Biochemist: The target is a winged helix-turn-helix domain-containing protein: MDSQSEQILKYLQAGNALTPLEALRKFNCLRLGARIYDLRQQGYVINSLIIKDDISGKRYARYSLVSLN

The starting antibody Fv, numbered sequentially along each chain, is: VH: QVQLQQSGPRLVRPSQTLSLTCAISGDSISNDDYAWSWIRQSPSRGLEWLGRTLQILIWVNDYAVSVKSRITVNPDTSRNQFTLQLNSVTPEDTALYYCARTKLRSGDDDPGYFDYWGQGTLVTVSS VL: QSALTQPASVSGSPGQSITISCTGTSSGGVRYYDFNWYQQHPDKAPKVLLYEASKRASGVSSRFSGSKSGNTASLTISGLQAEDQADYHCSSDSSNEGHVFGGGTKLTVL

In silico complex, binder last:
């Protein structure tokens, strides 16, 4: 697992949700969907929720780790 | 009907900047489902994706490793177009340049496939 | 050299089936997420045939089919027709270099 994916995993494991814009700002990650795919292949259960931004009307995904417990 | 119309110079001198424009009709550059890419084709390297611009609340750029130090792709929402600038060109940048619309993968914001292409612009880099 | 390896050429007769392969390297743990296929006739822009390895783009004949196993994608064209004579390109998003294309395959229909 690369350092960027490890940082994202730790952030999700801490109970945080993550959007593409946040991933860019916090982790310099331009391809969050690809990192989430990699984590899912390793067995992590990650939900995605499509959010519509109230102001711009733009749609984007918001990812969160599902608790095993 | 979606159409991508390219324009720009066809001859560029070595060390100068290659600049091309892709005008979009039949769709909005701000459409959430799409990103906007530049691709080139040469006999020696075949098709090469150069980069894209896309909106994730803000406009961001994603560039091929091979050109990322020299490339800029800019959206122009007011003219419904996007541009390519490739700095410091050499004869190895001689190619047929395409713009293309990228249909983003369903349910994700990662790259997908190129569903509409411009007509192509052959750019020659030569003294 | 291309990140995805395709045969340089293939040939077939009308009515036959042919398969074109597209293989990414496993070197360095590189991953390939979605394989796509494009058809390109002379002096024309490429046209998408398949995306996500096996899904046909709108308007594409069911004679075109695709599959994926590991880092290898395959395009199969059944019932070859003269109009299928073209260049065929695969592409995929790679974990380390962004989007990449294969070197292309020239299909000749004899």
């Amino acid at each position: 697992m690369d350092s960027q994916s490890e940082q994202i995993l730790k952030y999700l494991q801490a109970g945080n949700a993550l959007t593409p814009l946040e991933a860019l700002r916090k982790f310099n990650c331009l391809r969050l969907g690809a990192r989430i795919y990699d984590l899912r292949q390793q067995g992590y259960v990650i939900n995605s929720l499509i959010i519509k931004d109230d102001i711009s009307g733009k749609r984007y995904a918001r990812y969160s780790l599902v608790s095993l417990n | 009907q979606v159409q991508l119309q390219q324009s720009g110079p066809r001859l560029v001198r070595p060390s100068q900047t290659l600049s091309l424009t892709c005008a979009i009709s039949g769709d909005s550059i701000s459409n959430d489902d799409y990103a906007w890419s530049w691709i080139r084709q040469s006999p020696s390297r075949g098709l090469e994706w150069l980069g894209r611009t896309l909106q994730i609340l803000i406009w961001v750029n994603d560039y091929a490793v091979s050109v990322k130090s020299r490339i800029t792709v800019n959206p122009d929402t007011s003219r419904n177009q996007f541009t390519l600038q490739l700095n410091s060109v050499t004869p190895e940048d001689t190619a047929l340049y395409y713009c293309a619309r990228t249909k983003l993968r369903s349910g994700d914001d990662d790259p997908g496939y190129f569903d509409y292409w411009g007509q192509g612009t052959l750019v020659t880099v030569s003294s | 050299q291309s990140a995805l390896t395709q045969p340089a050429s293939v040939s077939g007769s009308p009515g036959q089936s042919i398969t074109i392969s597209c293989t990414g390297t496993s070197s360095g743990g590189v991953r390939y997420y979605d394989f796509n296929w494009y058809q390109q006739h002379p002096d024309k822009a490429p046209k998408v045939l398949l995306y996500e390895a096996s899904k046909r783009a709108s308007g594409v004949s069911s004679r075109f089919s695709g599959s994926k196993s590991g880092n290898t994608a395959s395009l199969t064209i059944s019932g070859l027709q003269a109009e299928d004579q073209a260049d065929y390109h695969c592409s995929s998003d790679s974990s380390n270099e962004g989007h990449v294309f294969g070197g292309g395959t020239k299909l000749t229909v004899l």

How does it sit?

Structural biologist: The heavy chain meets target P20, L21 and the strand carrying K58 to Y60, while light-chain CDR-L1 lies against the target helix spanning A34 to D38. All structures and binding effects here are model predictions, not laboratory measurements.

Biochemist: The first step is heavy-chain D32W in CDR-H1, where aspartate forms salt bridges with target K58 and R59 and hydrogen-bonds to R59's backbone. What happens?

Structural biologist: Computed binding holds steady, so the starting design remains the current lead. Tryptophan loses those bonds but rests against both residues, which may compensate.

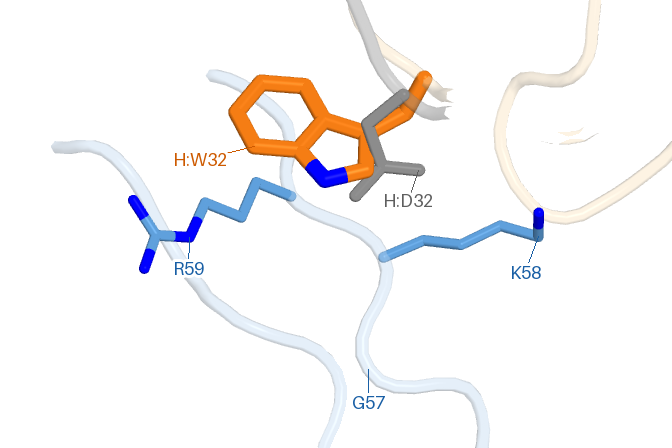
Heavy-chain D32W beside target G57, K58 and R59, with the old side chain gray, the new one orange and the target blue. In every panel, a dashed line is a polar contact in that particular model; the text goes by what most predictions agree on, which may be fewer bonds.

Biochemist: What about heavy-chain D32S with I56R? That CDR-H2 isoleucine touches target P20.

Structural biologist: The pair underperforms in silico. No reliable placement emerges, and neither replacement can be singled out.

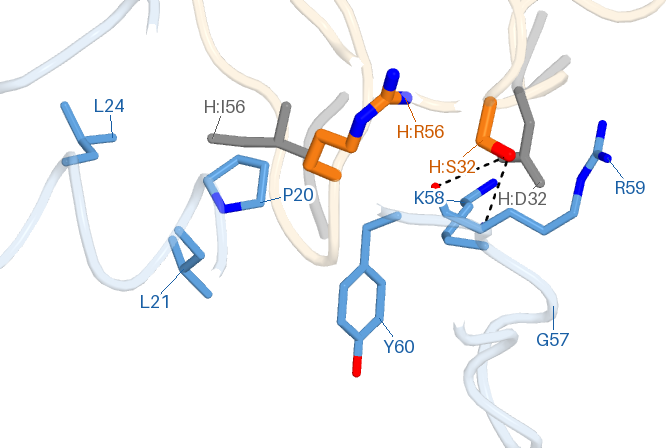
Heavy-chain D32S and I56R with target P20, L21, K58 and R59.

Biochemist: And heavy-chain D33N, where aspartate makes a salt bridge to target R59?

Structural biologist: It performs about the same in silico and is not kept. Asparagine hydrogen-bonds to R59, so a neutral partner apparently suffices.

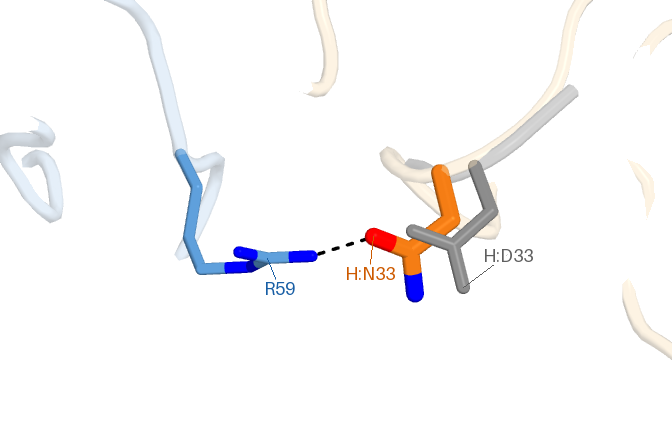
Heavy-chain D33N beside target R59.

Biochemist: How does heavy-chain I56T fare at the contact with target P20?

Structural biologist: Computed binding goes down, and the pose is uncertain. Threonine is branched like isoleucine, but perhaps too small and polar to cover the proline ring.

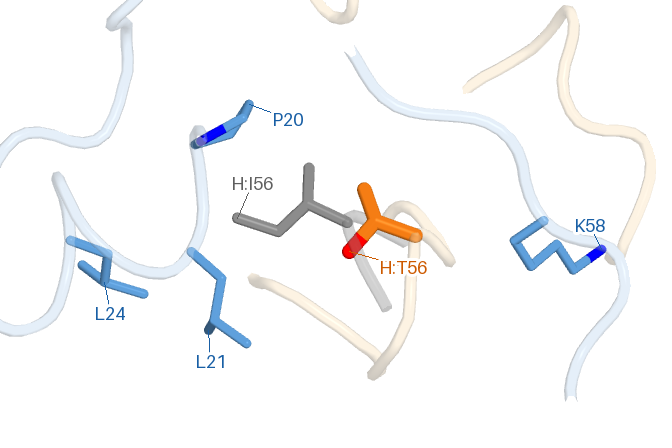
Heavy-chain I56T near target P20, L21 and L24.

Biochemist: And heavy-chain I56S, at that same contact?

Structural biologist: It is expected to be a weaker binder. There is no dependable pose, but serine offers even less nonpolar surface, fitting the same explanation.

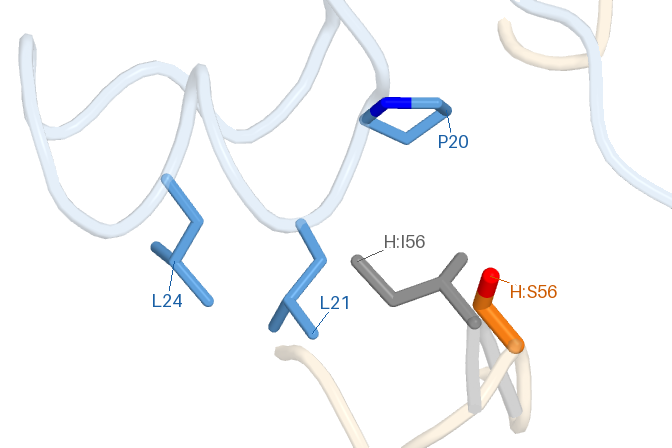
Heavy-chain I56S near target P20, L21 and L24.

Biochemist: Light-chain Y33 lies against target A34, Y37 and D38, hydrogen-bonding to R35 and D38. What does Y33K do?

Structural biologist: It is less likely to bind, by the model, and its placement is unresolved. Lysine could pair with D38, but probably cannot replace the ring's broad contact.

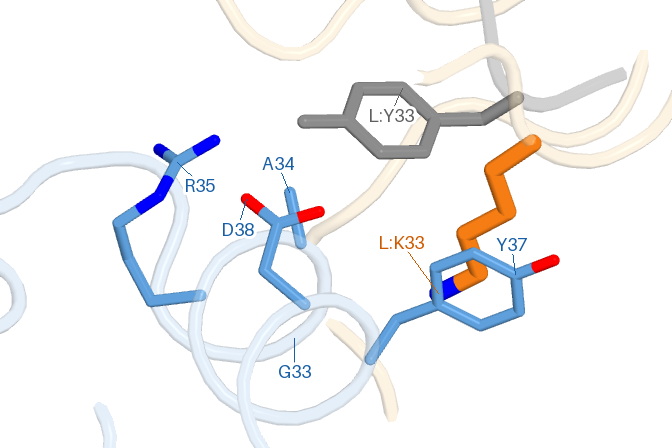
Light-chain Y33K with target A34, R35, Y37 and D38.

Biochemist: Heavy-chain L57 sits among target L21, D53, K58 and Y60. What about L57Y?

Structural biologist: It underperforms in silico. The geometry is uncertain, though tyrosine may fit poorly where leucine nestles.

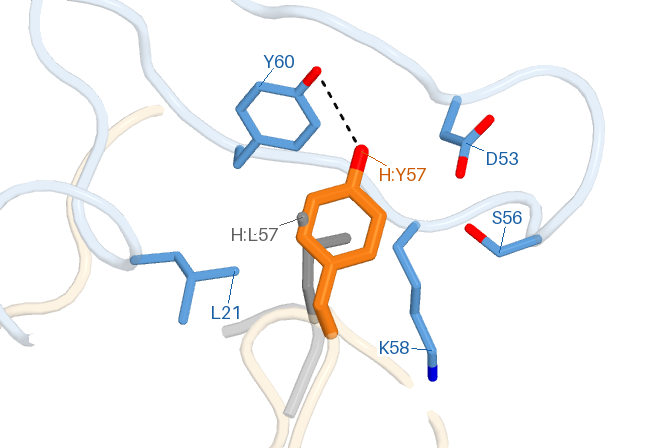
Heavy-chain L57Y among target L21, D53, K58 and Y60.

Biochemist: In CDR-H3, heavy-chain P111 touches target R31. What follows from P111F?

Structural biologist: Computed binding goes up sharply, making this the current lead. Phenylalanine lies against target A34 and Y37, whose methyl group and aromatic ring plausibly suit a large nonpolar partner.

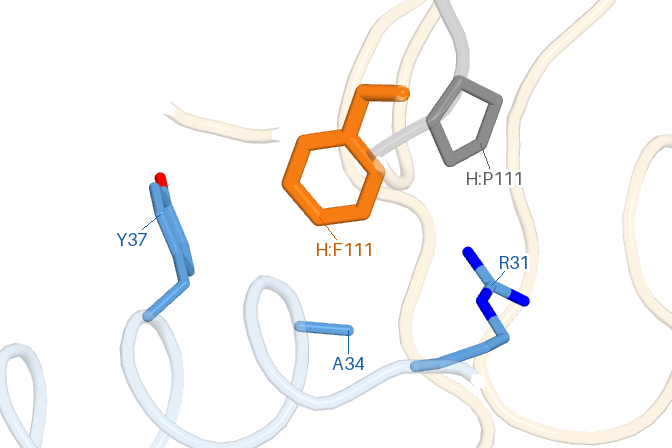
Heavy-chain P111F with target R31, A34 and Y37.

Biochemist: The next step combines heavy-chain Q55V and L57I. Glutamine touches target K58, and leucine still meets L21, D53, K58 and Y60.

Structural biologist: This is expected to be a much weaker binder than the current lead. Without a trustworthy pose, contacts cannot explain it, and either replacement could be responsible.

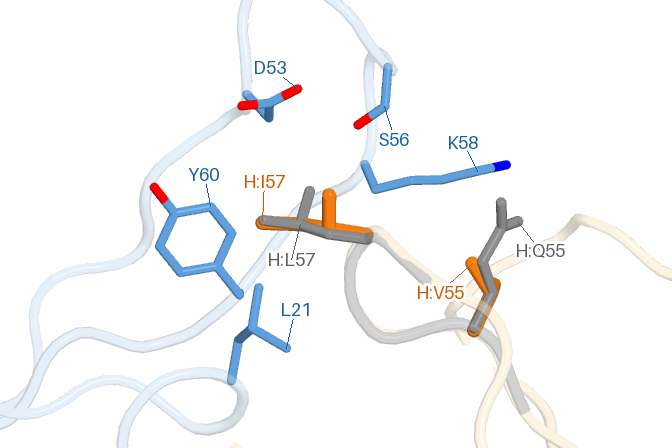
Heavy-chain Q55V and L57I with target L21, D53, K58 and Y60.

Biochemist: What about heavy-chain G107V with light-chain D34F? The glycine's backbone hydrogen-bonds to target Y63, while the aspartate has no consistent partner.

Structural biologist: The pair outperforms in silico, and both are carried forward. Valine meets target R59 and Y60, and phenylalanine meets Y37. Heavy-chain D108 gains contacts with target P20, Y60 and the A61 backbone, while light-chain Y33 leaves target A34. Added nonpolar packing probably helps, though the credit cannot be divided.

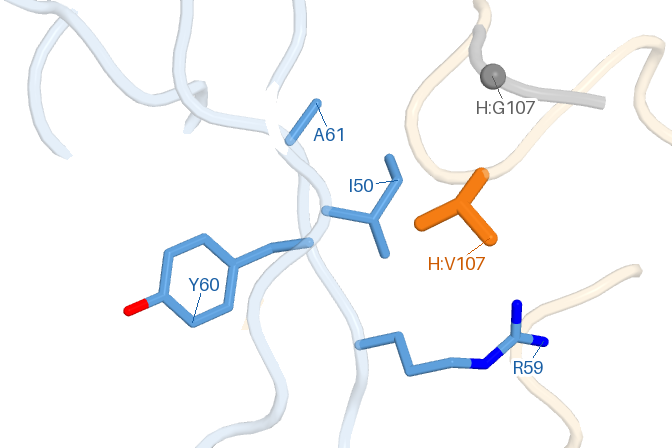
Heavy-chain G107V with target I50, R59, Y60 and A61.

Biochemist: Light-chain R31 forms a salt bridge with target D38. How does R31N fare?

Structural biologist: It is far less likely to bind, by the model. Asparagine makes no lasting contact, and heavy-chain D32 and D108 lose some of theirs, although the light-chain S95 backbone gains a hydrogen bond to target R35. The charge pair may anchor this edge.

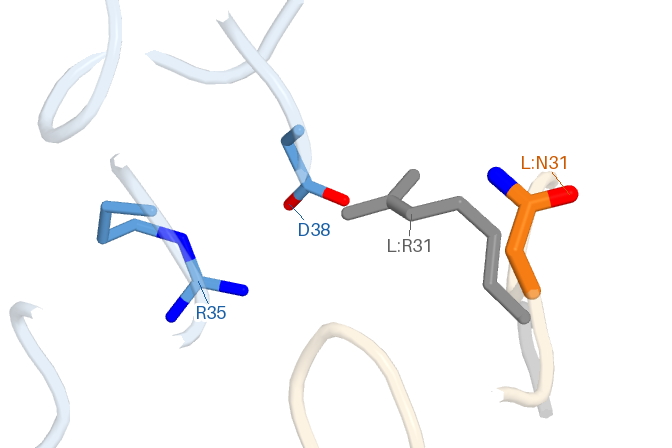
Light-chain R31N beside target R35 and D38.

Biochemist: And light-chain G98A in CDR-L3, where glycine only grazes target R31?

Structural biologist: It is expected to be a stronger binder and becomes the current lead. Alanine rests against target R31, which loses its salt bridge to heavy-chain D62. Heavy-chain D108 trades target P20 and Y60 for a salt bridge to R40 and hydrogen bonds to S48 and Y63. Both the added methyl and this rearrangement may contribute.

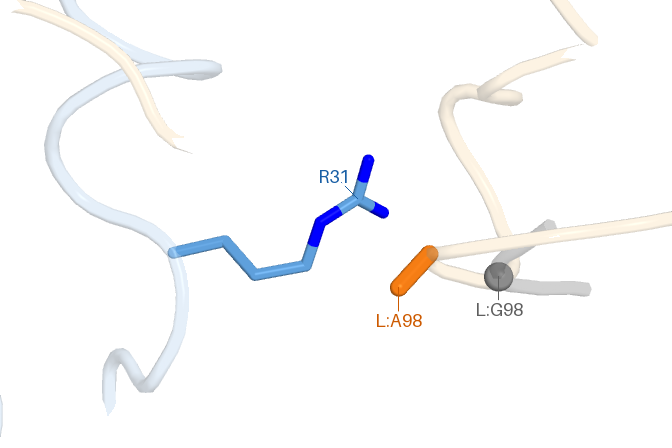
Light-chain G98A beside target R31.

Biochemist: What does heavy-chain I56D do, where isoleucine still covers target P20?

Structural biologist: Computed binding goes down steeply. Aspartate only brushes target P20 and K58. As with threonine and serine, a polar group seems ill suited to this nonpolar patch.

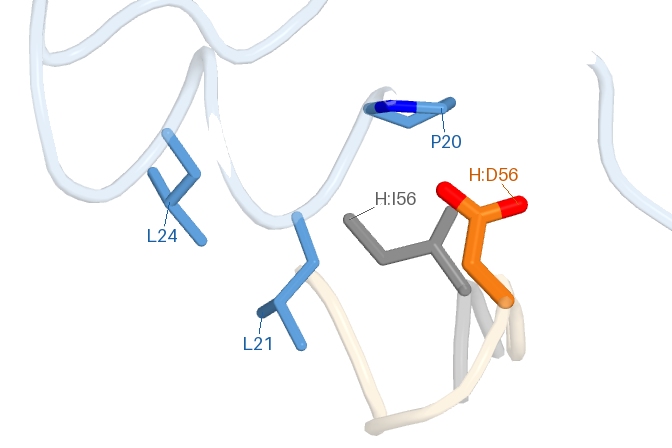
Heavy-chain I56D near target P20, L21 and L24.

Biochemist: Suppose heavy-chain I56D comes with light-chain F34D, replacing the ring against target Y37?

Structural biologist: That underperforms the current lead by a wide margin in silico, with no settled pose. Both nonpolar contacts are presumably lost, but I56D is so damaging alone that F34D's share is unclear.

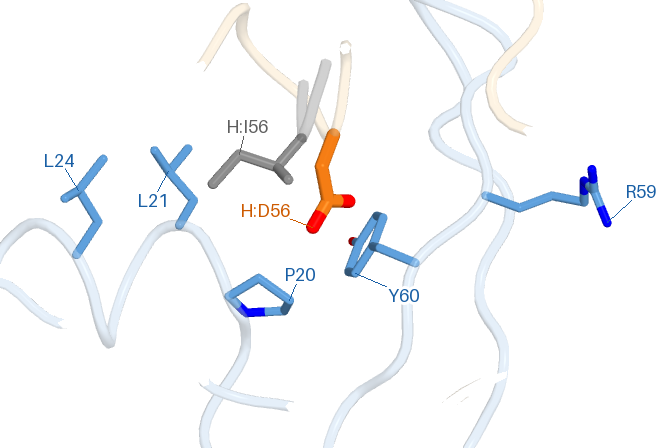
Heavy-chain I56D, overlaid on the earlier design's pose, near target P20, L21 and L24.

Biochemist: Heavy-chain R52 sits near another positive charge, target R31. What about R52K?

Structural biologist: Computed binding is essentially unchanged, so arginine stays. Lysine has no persistent target contact, suggesting that the apparent repulsion costs little.

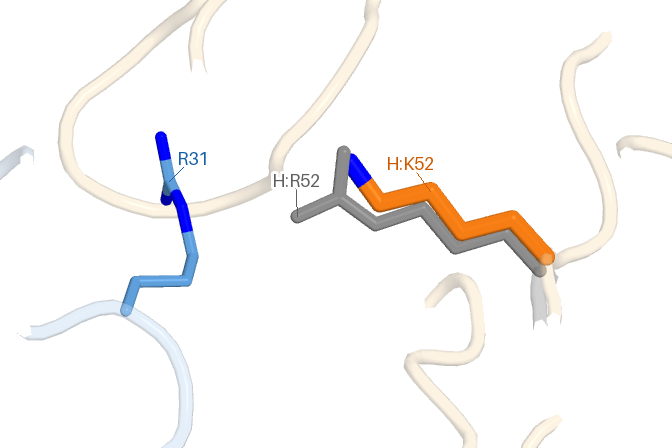
Heavy-chain R52K with target R31.

Biochemist: And heavy-chain R105I with V107L? Arginine skims target Y37, while valine touches I50, R59 and Y60.

Structural biologist: The variant is about as likely to bind, by the model, and is not kept. Isoleucine finds no regular partner, while leucine retains target I50 and R59, perhaps preserving enough packing.

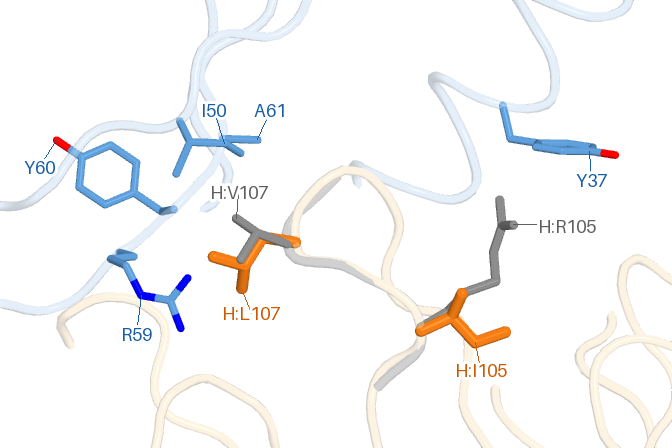
Heavy-chain R105I and V107L with target Y37, I50, R59 and Y60.

Biochemist: What about heavy-chain S30T with V107I? Serine's backbone hydrogen-bonds to target K58, and valine sits as before.

Structural biologist: Computed binding stays level, and the current lead stands. Threonine keeps the backbone bond, and isoleucine touches target R59 and Y60, so similar side chains seem tolerated.

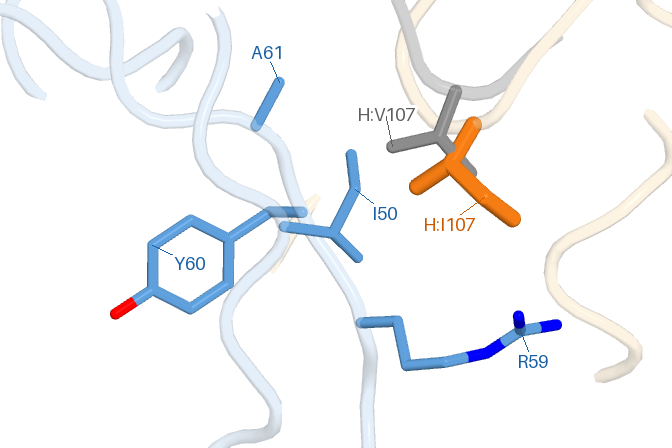
Heavy-chain V107I with target I50, R59, Y60 and A61.

Biochemist: Which design ranks highest overall?

Structural biologist: The one carrying heavy-chain G107V and P111F with light-chain D34F and G98A. Its interface is confidently modelled, and it is expected to be a much stronger binder than the start: VH: QVQLQQSGPRLVRPSQTLSLTCAISGDSISNDDYAWSWIRQSPSRGLEWLGRTLQILIWVNDYAVSVKSRITVNPDTSRNQFTLQLNSVTPEDTALYYCARTKLRSVDDDFGYFDYWGQGTLVTVSS VL: QSALTQPASVSGSPGQSITISCTGTSSGGVRYYFFNWYQQHPDKAPKVLLYEASKRASGVSSRFSGSKSGNTASLTISGLQAEDQADYHCSSDSSNEAHVFGGGTKLTVL

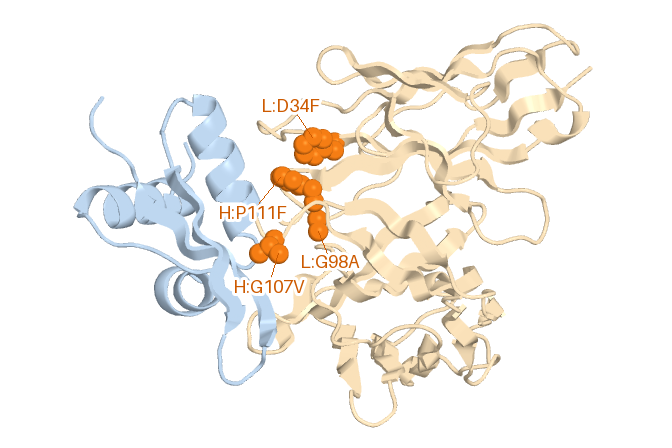
The whole final complex, target pale blue and binder pale orange, with side chains that differ from the start as orange spheres.

Biochemist: So what does this target want from a binder?

Structural biologist: The predictions favor aromatic rings against the target helix around A34 and Y37: heavy-chain F111, light-chain Y33 and, less certainly, light-chain F34. They favor aliphatic side chains at heavy-chain 56 and 57, against target P20 and L21, and probably at heavy-chain 107, against the strand bearing target R59. Light-chain 98 does better with alanine than glycine, and light-chain R31 supplies a positive partner for target D38.

Heavy-chain D32 and D33 can each lose their charge at little computed cost, so salt bridges are not equally valuable. The changes to avoid are polar or charged residues at heavy-chain 56, tyrosine at heavy-chain 57, and loss of the light-chain Y33 ring or R31 charge.